# Reading a nanobody interface on an ABM domain-containing protein

A lysine stands out on the helical face of this target, an ABM domain-containing protein from Actinomycetota, placing a positive charge beside a hydrophobic patch of phenylalanine and methionine.

The target sequence is: MLVVTRFVVEDPAGFPERAHAALGALAACPGYLRGSLGRAYDDPAHWTILTEWASVGAYRRALSNFDVKMHATPLLAQSLDEPSAFEELAVVAPGGELTVTASDRA

The starting binder is a nanobody (VHH): EVQLVESGGGLVQAGGSLRLSCAASGFTLSDLDSGWYRQAPGKQRVVVASITRDGRTGYPDSVKGRFTISRDNAKNTVYLQMNSLKPEDTAVYYCAKRPGPDSFKDHWGQGTQVTVSS

Predicted starting complex, target first:
Amino acid sequence: MLVVTRFVVEDPAGFPERAHAALGALAACPGYLRGSLGRAYDDPAHWTILTEWASVGAYRRALSNFDVKMHATPLLAQSLDEPSAFEELAVVAPGGELTVTASDRA
Amino acid sequence: EVQLVESGGGLVQAGGSLRLSCAASGFTLSDLDSGWYRQAPGKQRVVVASITRDGRTGYPDSVKGRFTISRDNAKNTVYLQMNSLKPEDTAVYYCAKRPGPDSFKDHWGQGTQVTVSS
């Protein structure tokens, strides 16, 4: 499962530290696979947090965790109002074969 | 339609108490996590109380022992009892609910102002 949240940050002071705390709280939850904080090359006001989860259930349970509510939810509430949670329908590792999964959302 | 409406804010002297209410409509509060957050001017919105679907509560150290979250399922309402209020508790208080099965974004109320004078 893929979660992609985007932010427009006019004053970046303190934003990276908040993003680090949010990622730390999420990373402590069962089913977290990896995550990243990114900043757009072409627009330095645009930032993104990307996380990967073993299942949608794992992500929903993480959102119920109090440390996530303390450190991540306030930051995620400031993200752009757009879809953020995606099924993972195709994956390929370097030099590997493509793995394709049918969508559950017929 | 999902709605959260906060009430009970106002001006209070330091050491005083207030009880905030959050009336929910369009969903059943007991089916989801809910909580109270606050935002002071120029500050990040922060959690001050949470209650899980199964009734477990959580508080940050800054308010633990002074604030109590509760839920009345018959009235579909969540409350925040605030005691021993300090000027640093001055903020807009928001109630929020966790996303349902078809959404991954929290729903927020419009907020209620709490002002604590010294």
């Amino acid at each position: 499962m893929l979660v992609v949240t985007r932010f427009v940050v006019e004053d970046p002071a303190g934003f990276p530290e908040r993003a680090h705390a949010a990622l730390g709280a999420l990373a402590a939850c069962p089913g977290y696979l990896r995550g990243s904080l990114g900043r757009a090359y072409d627009d330095p006001a645009h930032w993104t947090i990307l996380t990967e989860w073993a299942s949608v259930g794992a992500y929903r349970r993480a959102l119920s965790n109090f440390d996530v509510k303390m450190h991540a939810t306030p930051l995620l509430a400031q993200s752009l109002d757009e879809p953020s949670a995606f099924e993972e329908l195709a994956v390929v590792a370097p030099g590997g074969e493509l793995t394709v999964t049918a969508s559950d959302r017929a | 339609e999902v709605q959260l409406v906060e009430s009970g804010g106002g001006l209070v002297q330091a050491g005083g108490s207030l009880r905030l209410s959050c009336a929910a409509s369009g969903f059943t509060l007991s089916d989801l996590d809910s909580g109270w957050y606050r935002q002071a001017p120029g500050k990040q919105r922060v959690v001050v109380a949470s209650i899980t679907r199964d009734g477990r509560t959580g508080y940050p150290d800054s308010v633990k022992g002074r604030f109590t979250i509760s839920r009345d399922n018959a009235k579909n309402t969540v409350y925040l009892q605030m005691n021993s209020l300090k000027p640093e508790d001055t903020a807009v208080y928001y109630c929020a609910k966790r996303p349902g099965p078809d959404s991954f974004k929290d729903h927020w109320g419009q907020g209620t102002q709490v002002t604590v004078s010294s």

Residues are numbered sequentially along each chain, not by an antibody scheme. The lysine is target Lys69, and it forms a salt bridge with binder Asp33 in CDR1, the first of the nanobody's three variable loops. Binder Val47 and Ser50 lie against target Phe66, while Phe104 in CDR3 nestles among target Met1, Val56, Tyr59, Arg60 and Ala85.

Nothing here is measured: structures are predicted, and each mutation's effect is inferred from how the modelled interface scores. Every mutant is compared with the parent sequence, meaning the best design so far.

## Leu32Tyr/Arg98Glu

What follows from a charge reversal in CDR3 together with a new aromatic ring in CDR1?

Leu32Tyr/Arg98Glu scores above the starting design and becomes the parent sequence. Arg98 only grazes target Arg60, Leu63 and Ser64, whereas Glu98 forms a salt bridge with target Lys69. Binder Pro99 also settles against target Leu63. Position 32 makes no lasting contact in either form, so the charge reversal is the likelier cause, though it is not tested alone.

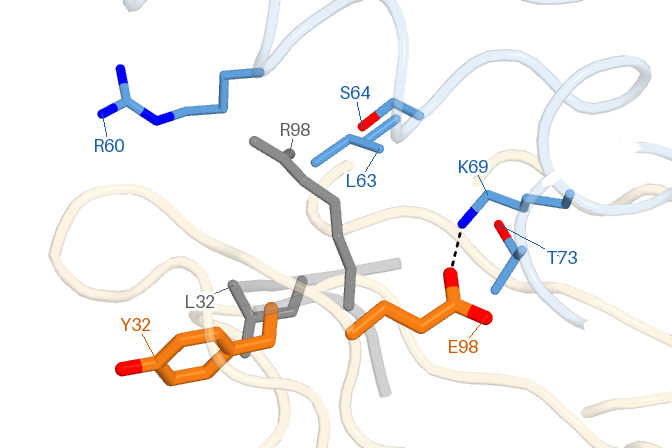
Arg98Glu and Leu32Tyr, with old side chains in gray, new ones in orange, and target Arg60, Leu63, Ser64 and Lys69 in blue. These views use one predicted model apiece and draw its polar contacts as dashes; the discussion ignores those that don't recur across predictions.

## Asp102Phe

How does phenylalanine compare with an aspartate that sits clear of the target?

Asp102Phe is predicted to bind more weakly. The ring reaches target Val56 and Ala85, but the nanobody shifts, and its framework residues Tyr37 and Gln44 let go of target Thr73 and Arg18, respectively. In this sequence, the new packing apparently does not repay those losses.

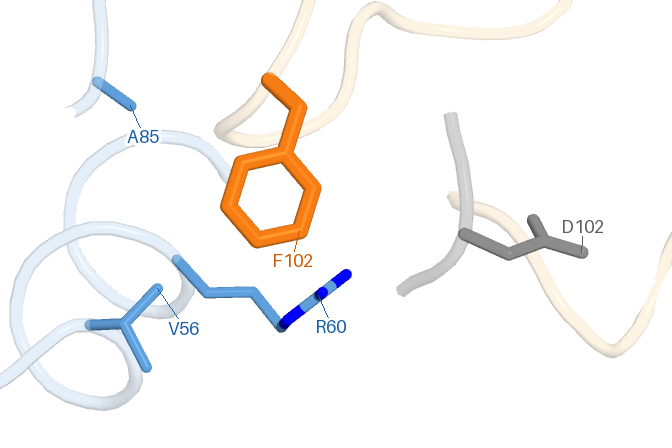
Asp102Phe with target Val56, Arg60 and Ala85, the old binder overlaid on the new pose.

## Gly100Arg/Asp106Pro

What happens when CDR3 takes on an arginine and another proline?

Gly100Arg/Asp106Pro scores below the parent sequence. The backbone of Gly100 hydrogen-bonds to target Arg60, while Arg100 finds no stable partner. Binder Pro101 also loses its backbone bond to that arginine, and Glu98 its salt bridge to target Lys69. Position 106 stays peripheral, but either mutation could be reshaping the loop.

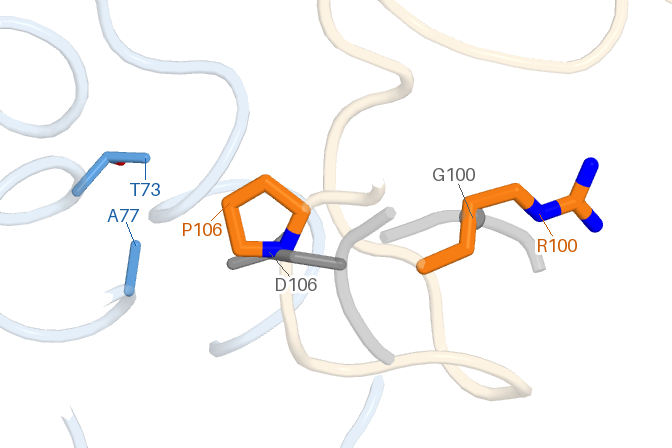
Asp106Pro and Gly100Arg with target Thr73 and Ala77.

## Asp33Tyr

What does tyrosine do in place of the CDR1 aspartate facing target Lys69?

Asp33Tyr scores far below the parent sequence. Asp33 supplies a hydrogen bond to target Ser64 as well as the salt bridge, and with tyrosine the nanobody cannot be placed reliably. This suggests that a compact acid suits the spot much better than a bulky neutral ring.

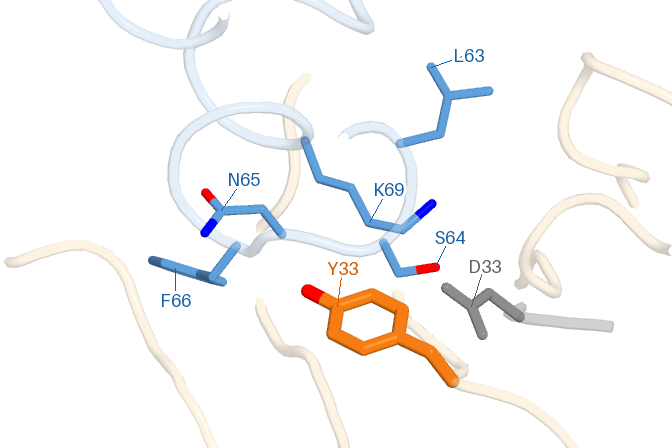
Asp33Tyr with target Ser64, Phe66 and Lys69.

## Ser50Ile

How does a more hydrophobic CDR2 residue fare beside target Phe66?

Ser50Ile is predicted to bind far more weakly. Both side chains rest against target Phe66 and Lys69, but with isoleucine present, binder Val47 loses touch with that pair. The branched chain may crowd its neighbor, although new packing appears elsewhere and the contacts do not fully explain so large a drop.

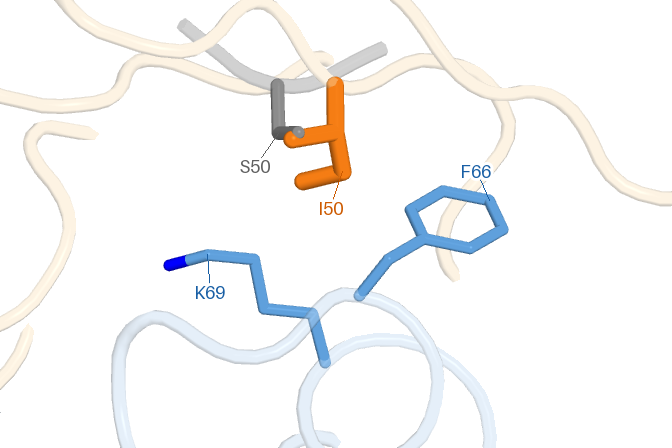
Ser50Ile with target Phe66 and Lys69.

## Pro99Lys/Phe104Leu

What comes of putting lysine at position 99 and leucine at 104?

Pro99Lys/Phe104Leu scores below the parent sequence. Phe104 spreads across target Met1, Val56, Tyr59, Arg60, Leu63 and Ala85, whereas leucine merely brushes target Tyr59 and Ser84. Lys99 also sits more loosely on target Leu63 than proline does. Lost hydrophobic packing is a plausible cause, with each mutation's share unknown.

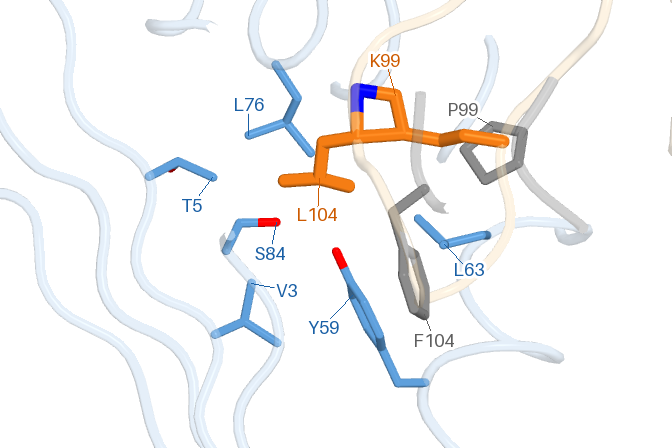
Phe104Leu and Pro99Lys with target Tyr59, Leu63, Leu76 and Ser84, the old binder overlaid on the new pose.

## Asp33Ser/Pro99Ile

How does the interface respond to serine at position 33 and isoleucine at 99?

Asp33Ser/Pro99Ile scores far below the parent sequence. Asp33 had been holding target Ser64 and Lys69, and Pro99 target Leu63, but the mutant has no dependable docking arrangement. The resemblance to Asp33Tyr points to the missing negative charge, though Pro99Ile may contribute.

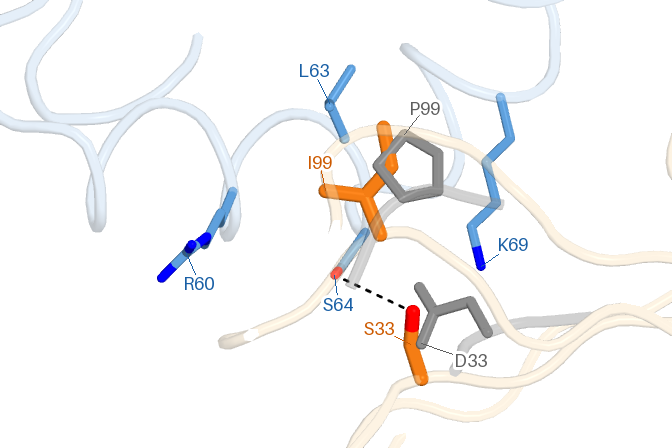
Asp33Ser and Pro99Ile with target Arg60, Leu63, Ser64 and Lys69.

## Gly100Asp

What is the effect of an acidic side chain near target Arg60?

Gly100Asp is predicted to bind more weakly. No salt bridge forms, and glycine's backbone hydrogen bond to target Arg60 gives way to a glancing contact. Glycine can adopt backbone angles that other residues resist, which may be what permits the bond in this pose.

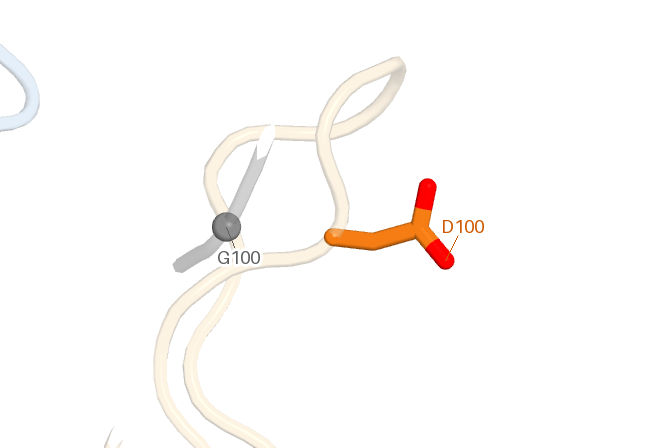
Gly100Asp, the old binder overlaid on the new pose, with no target residue near enough to draw.

## Thr52Asn

Does an amide at position 52 in CDR2 make a difference?

Thr52Asn scores about level with the parent sequence and is not kept. Threonine skims target Ser64, while asparagine hydrogen-bonds to target Lys69. Binder Val47 meanwhile loses its contact with that lysine, so gain and loss may cancel.

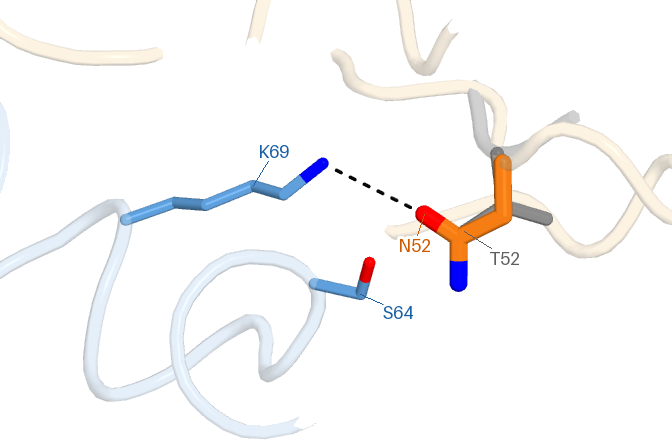
Thr52Asn with target Ser64 and Lys69.

## Glu98Val

What if position 98 becomes short and hydrophobic?

With Glu98Val, the design scores far below the parent sequence. Glutamate lies along target Lys69 and pairs with its charge, while the valine mutant yields no trustworthy pose. Valine presumably lacks both the reach and the polar tip to engage the lysine.

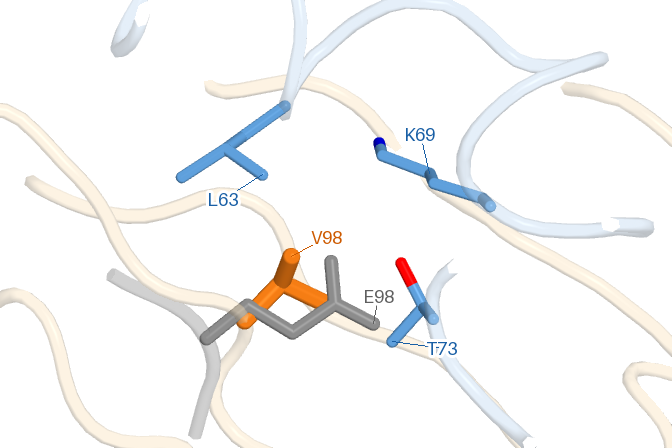
Glu98Val with target Leu63, Lys69 and Thr73.

## Glu98Gln

What if position 98 keeps its length but becomes neutral?

Glu98Gln is predicted to bind more tightly and is carried forward. Glutamine still lies along target Lys69, with a hydrogen bond replacing the salt bridge. Binder Ser50 gains a hydrogen bond to the same lysine, Asp33 packs against it, and Lys105 bonds to target Ser79. Since Asp33 already offers a countercharge, a neutral polar partner may fit better than a second acid.

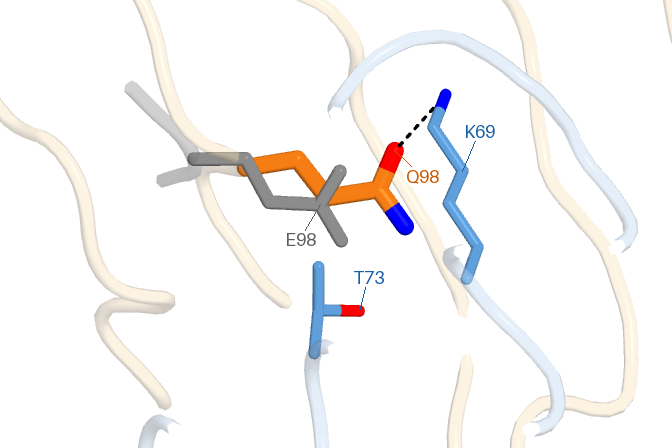
Glu98Gln with target Lys69 and Thr73.

## Gly58Asn/Phe104Tyr

How do an added amide in CDR2 and a hydroxyl on the CDR3 ring play out?

Gly58Asn/Phe104Tyr scores below the new parent sequence. Asn58 meets target Phe66 more fully than glycine does. Tyr104 keeps the ring's contacts with target Val56, Tyr59 and Ala85, and hydrogen-bonds to target Arg60 instead of packing against it. Binder Ser50 loses its bond to target Lys69, but the contacts give no clear explanation overall.

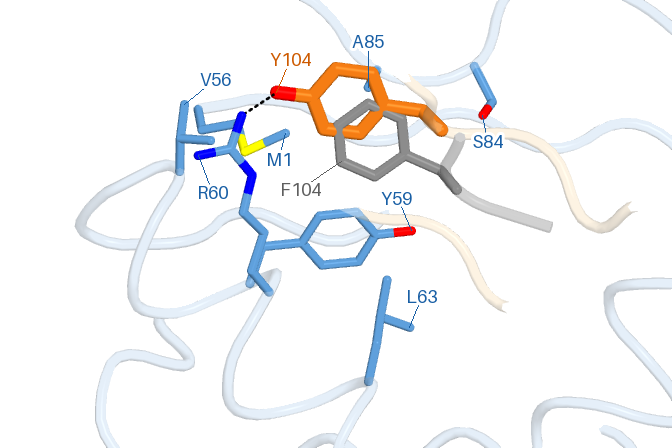
Phe104Tyr with target Val56, Tyr59, Arg60 and Ala85.

## Pro101Ser/Phe104Pro

What happens when proline leaves position 101 and appears at 104?

Pro101Ser/Phe104Pro is predicted to bind far more weakly. Pro104 keeps none of the ring's packing, and Ser101 touches target Arg60 without the former backbone bond. Binder Pro99 also releases target Leu63, and Lys105 its bonds to target Ser79 and Leu80. Such widespread losses suggest a disturbance of the whole CDR3 loop.

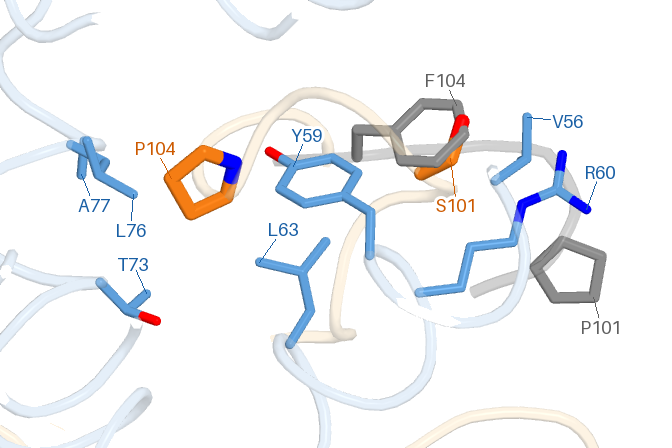
Phe104Pro and Pro101Ser with target Val56, Tyr59, Arg60 and Leu63, the old binder overlaid on the new pose.

## Thr52Asp

How does position 52 take a negative charge?

Thr52Asp scores below the parent sequence. Threonine lightly touches target Ser64 and Lys69, while aspartate grazes only the serine and makes no salt bridge. The pose shifts, bringing binder Arg53 near target Arg60 and parting binder Gln44 from target Arg18. Repulsion between the approaching arginines may add to the cost.

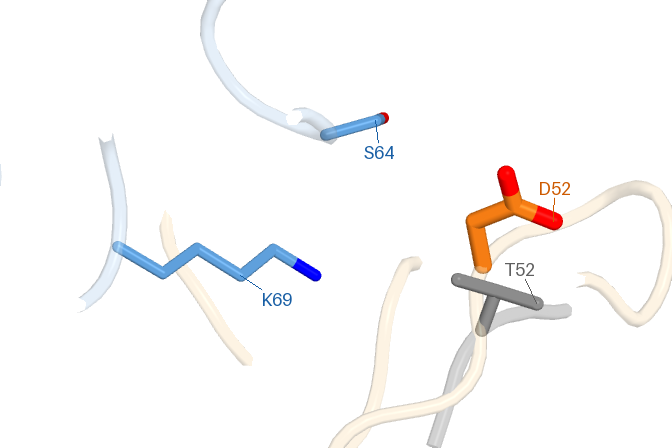
Thr52Asp with target Ser64 and Lys69.

## Arg53Tyr/Pro99Lys/Pro101Arg/Asp102Phe

What results when CDR2 gains a tyrosine while CDR3 swaps both prolines for basic residues and its Asp102 for phenylalanine?

Arg53Tyr/Pro99Lys/Pro101Arg/Asp102Phe scores above the parent sequence and replaces it. In a shifted pose, two previously idle positions join the interface: Tyr53 leans on target Arg60, and Phe102 covers target Val56, Tyr59 and Arg60 while forming a backbone hydrogen bond to that tyrosine. Binder Asp31 adds a backbone bond to target Arg60.

On the other side, Lys99 gives up proline's contact with target Leu63, and Arg101 presses against target Arg60 despite their like charges. Aromatic packing plausibly outweighs these costs, but no single mutation can take the credit. Asp102Phe alone scores below an earlier parent sequence, so its value may depend on its neighbors.

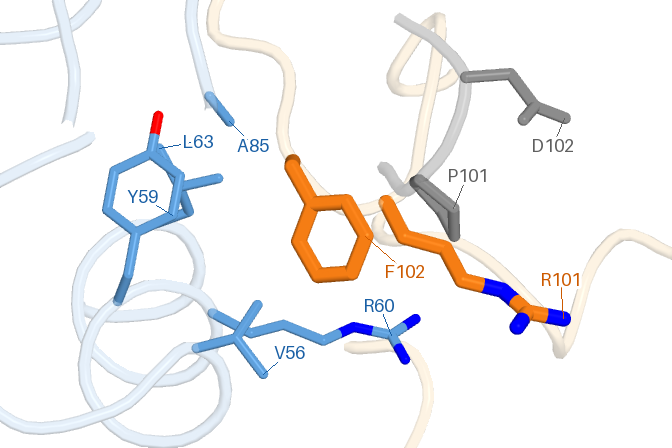
Asp102Phe and Pro101Arg with target Val56, Tyr59 and Arg60, the old binder overlaid on the new pose.

## Gln98Met/Ser103Met

How do two methionines fare near target Leu63?

Gln98Met/Ser103Met is predicted to bind far more weakly. In the current pose Gln98 only skims target Leu63; Met98 packs against it, while position 103 stays marginal. Yet binder Asp31 and Tyr53 lose their holds on target Arg60, and Phe102 its backbone bond to target Tyr59. The polar originals may help arrange the loops for those contacts.

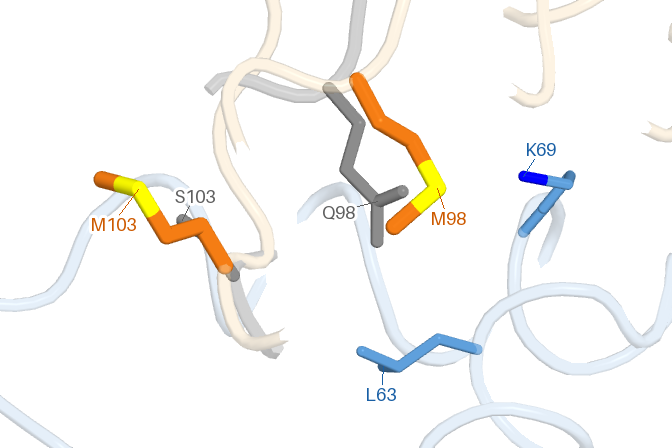
Gln98Met and Ser103Met with target Leu63 and Lys69.

## Ser34Thr/Gly100Ser/Arg101Leu/Asp106Leu

What is the net effect of two modest substitutions and two leucines in place of charged residues?

Ser34Thr/Gly100Ser/Arg101Leu/Asp106Leu scores about the same as the parent sequence, which stays in place. Leu101 keeps the packing against target Arg60 without the like charge, Leu106 brushes target Thr73 and Ala77, and positions 34 and 100 remain off the interface. Binder Lys99 gains a salt bridge to target Asp81, but losses such as Asp31's bond to target Arg60 may offset the gains.

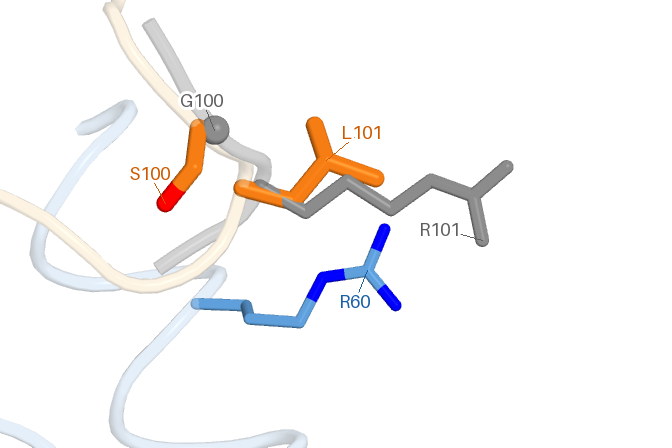
Arg101Leu and Gly100Ser with target Arg60.

## Arg56Thr

Does it matter if the binder's Arg56 becomes threonine?

Arg56Thr leaves predicted binding essentially unchanged and is not adopted. The arginine only just reaches target Ser64, and threonine makes no lasting contact, consistent with a CDR2 position at the rim of the interface.

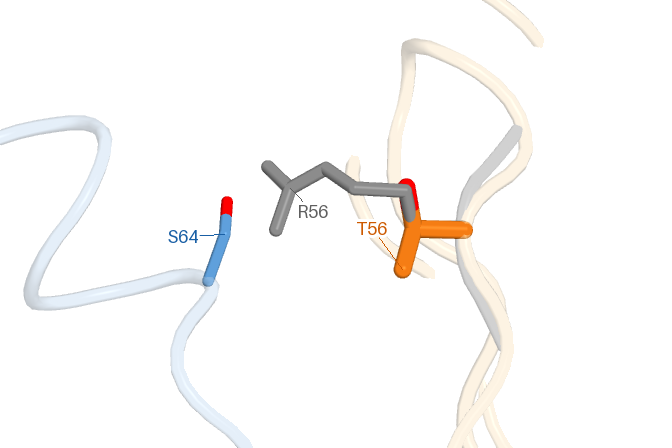
Arg56Thr with target Ser64.

## Ser103Thr

What does an extra methyl group do between the binder's Phe102 and Phe104?

Ser103Thr is predicted to bind more tightly and is kept. Serine and threonine both merely graze target Leu63, so direct contact does not explain the gain. Binder Phe104 trades target Thr5 for Leu26, and binder Lys105 comes to rest on target Asp81. The branched threonine may steady the loop and so position its neighbors.

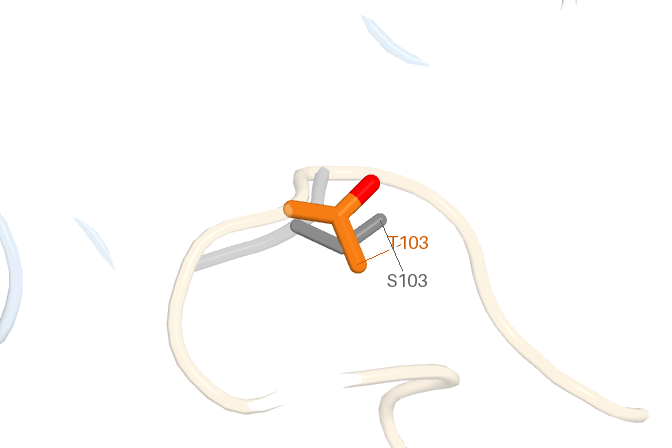
Ser103Thr, with no target residue near enough to draw.

## What this target wants from a binder

The best design overall carries Leu32Tyr/Arg53Tyr/Arg98Gln/Pro99Lys/Pro101Arg/Asp102Phe/Ser103Thr. It scores far above the starting nanobody, and its interface is predicted with confidence.

Its sequence is: EVQLVESGGGLVQAGGSLRLSCAASGFTLSDYDSGWYRQAPGKQRVVVASITYDGRTGYPDSVKGRFTISRDNAKNTVYLQMNSLKPEDTAVYYCAKQKGRFTFKDHWGQGTQVTVSS

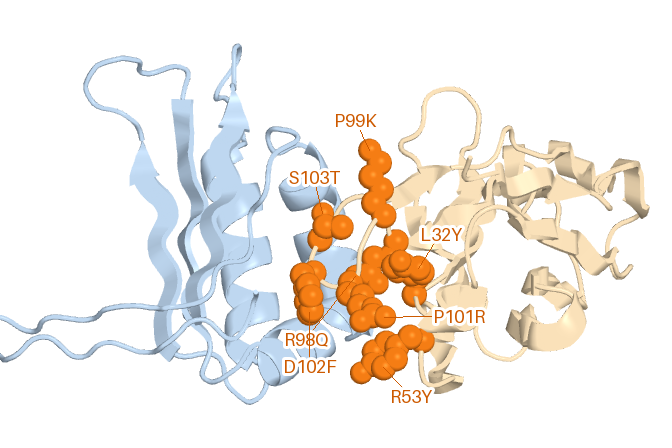
The whole final complex, with the target in pale blue, the binder in pale orange and side chains that differ from the start as orange spheres.

Around target Lys69, the predictions favor a compact acid at binder position 33, which also bonds to target Ser64, and a small serine at 50, which shares target Phe66 with binder Val47. At position 98 they favor glutamine, long, polar and neutral, although its bond to the lysine does not persist in the final pose.

On the neighboring surface, they favor aromatic rings. Binder Phe104 lies among target Leu26, Tyr59, Leu63, Thr73 and Leu76. Binder Tyr53 and Phe102, introduced along with other CDR3 mutations, both meet target Arg60. Threonine is preferred at 103, and binder Lys105 ties the loop to the target backbone at Ala77 and Ser79.

The predictions disfavor replacing binder Asp33, or placing isoleucine at 50, aspartate at 52 or a hydrophobic residue at 98. Mutants with a charged residue at 100 score below their parent sequence, as do all those that replace Phe104, though that ring is never changed alone. A new contact is best judged by what happens to the rest of the modelled interface.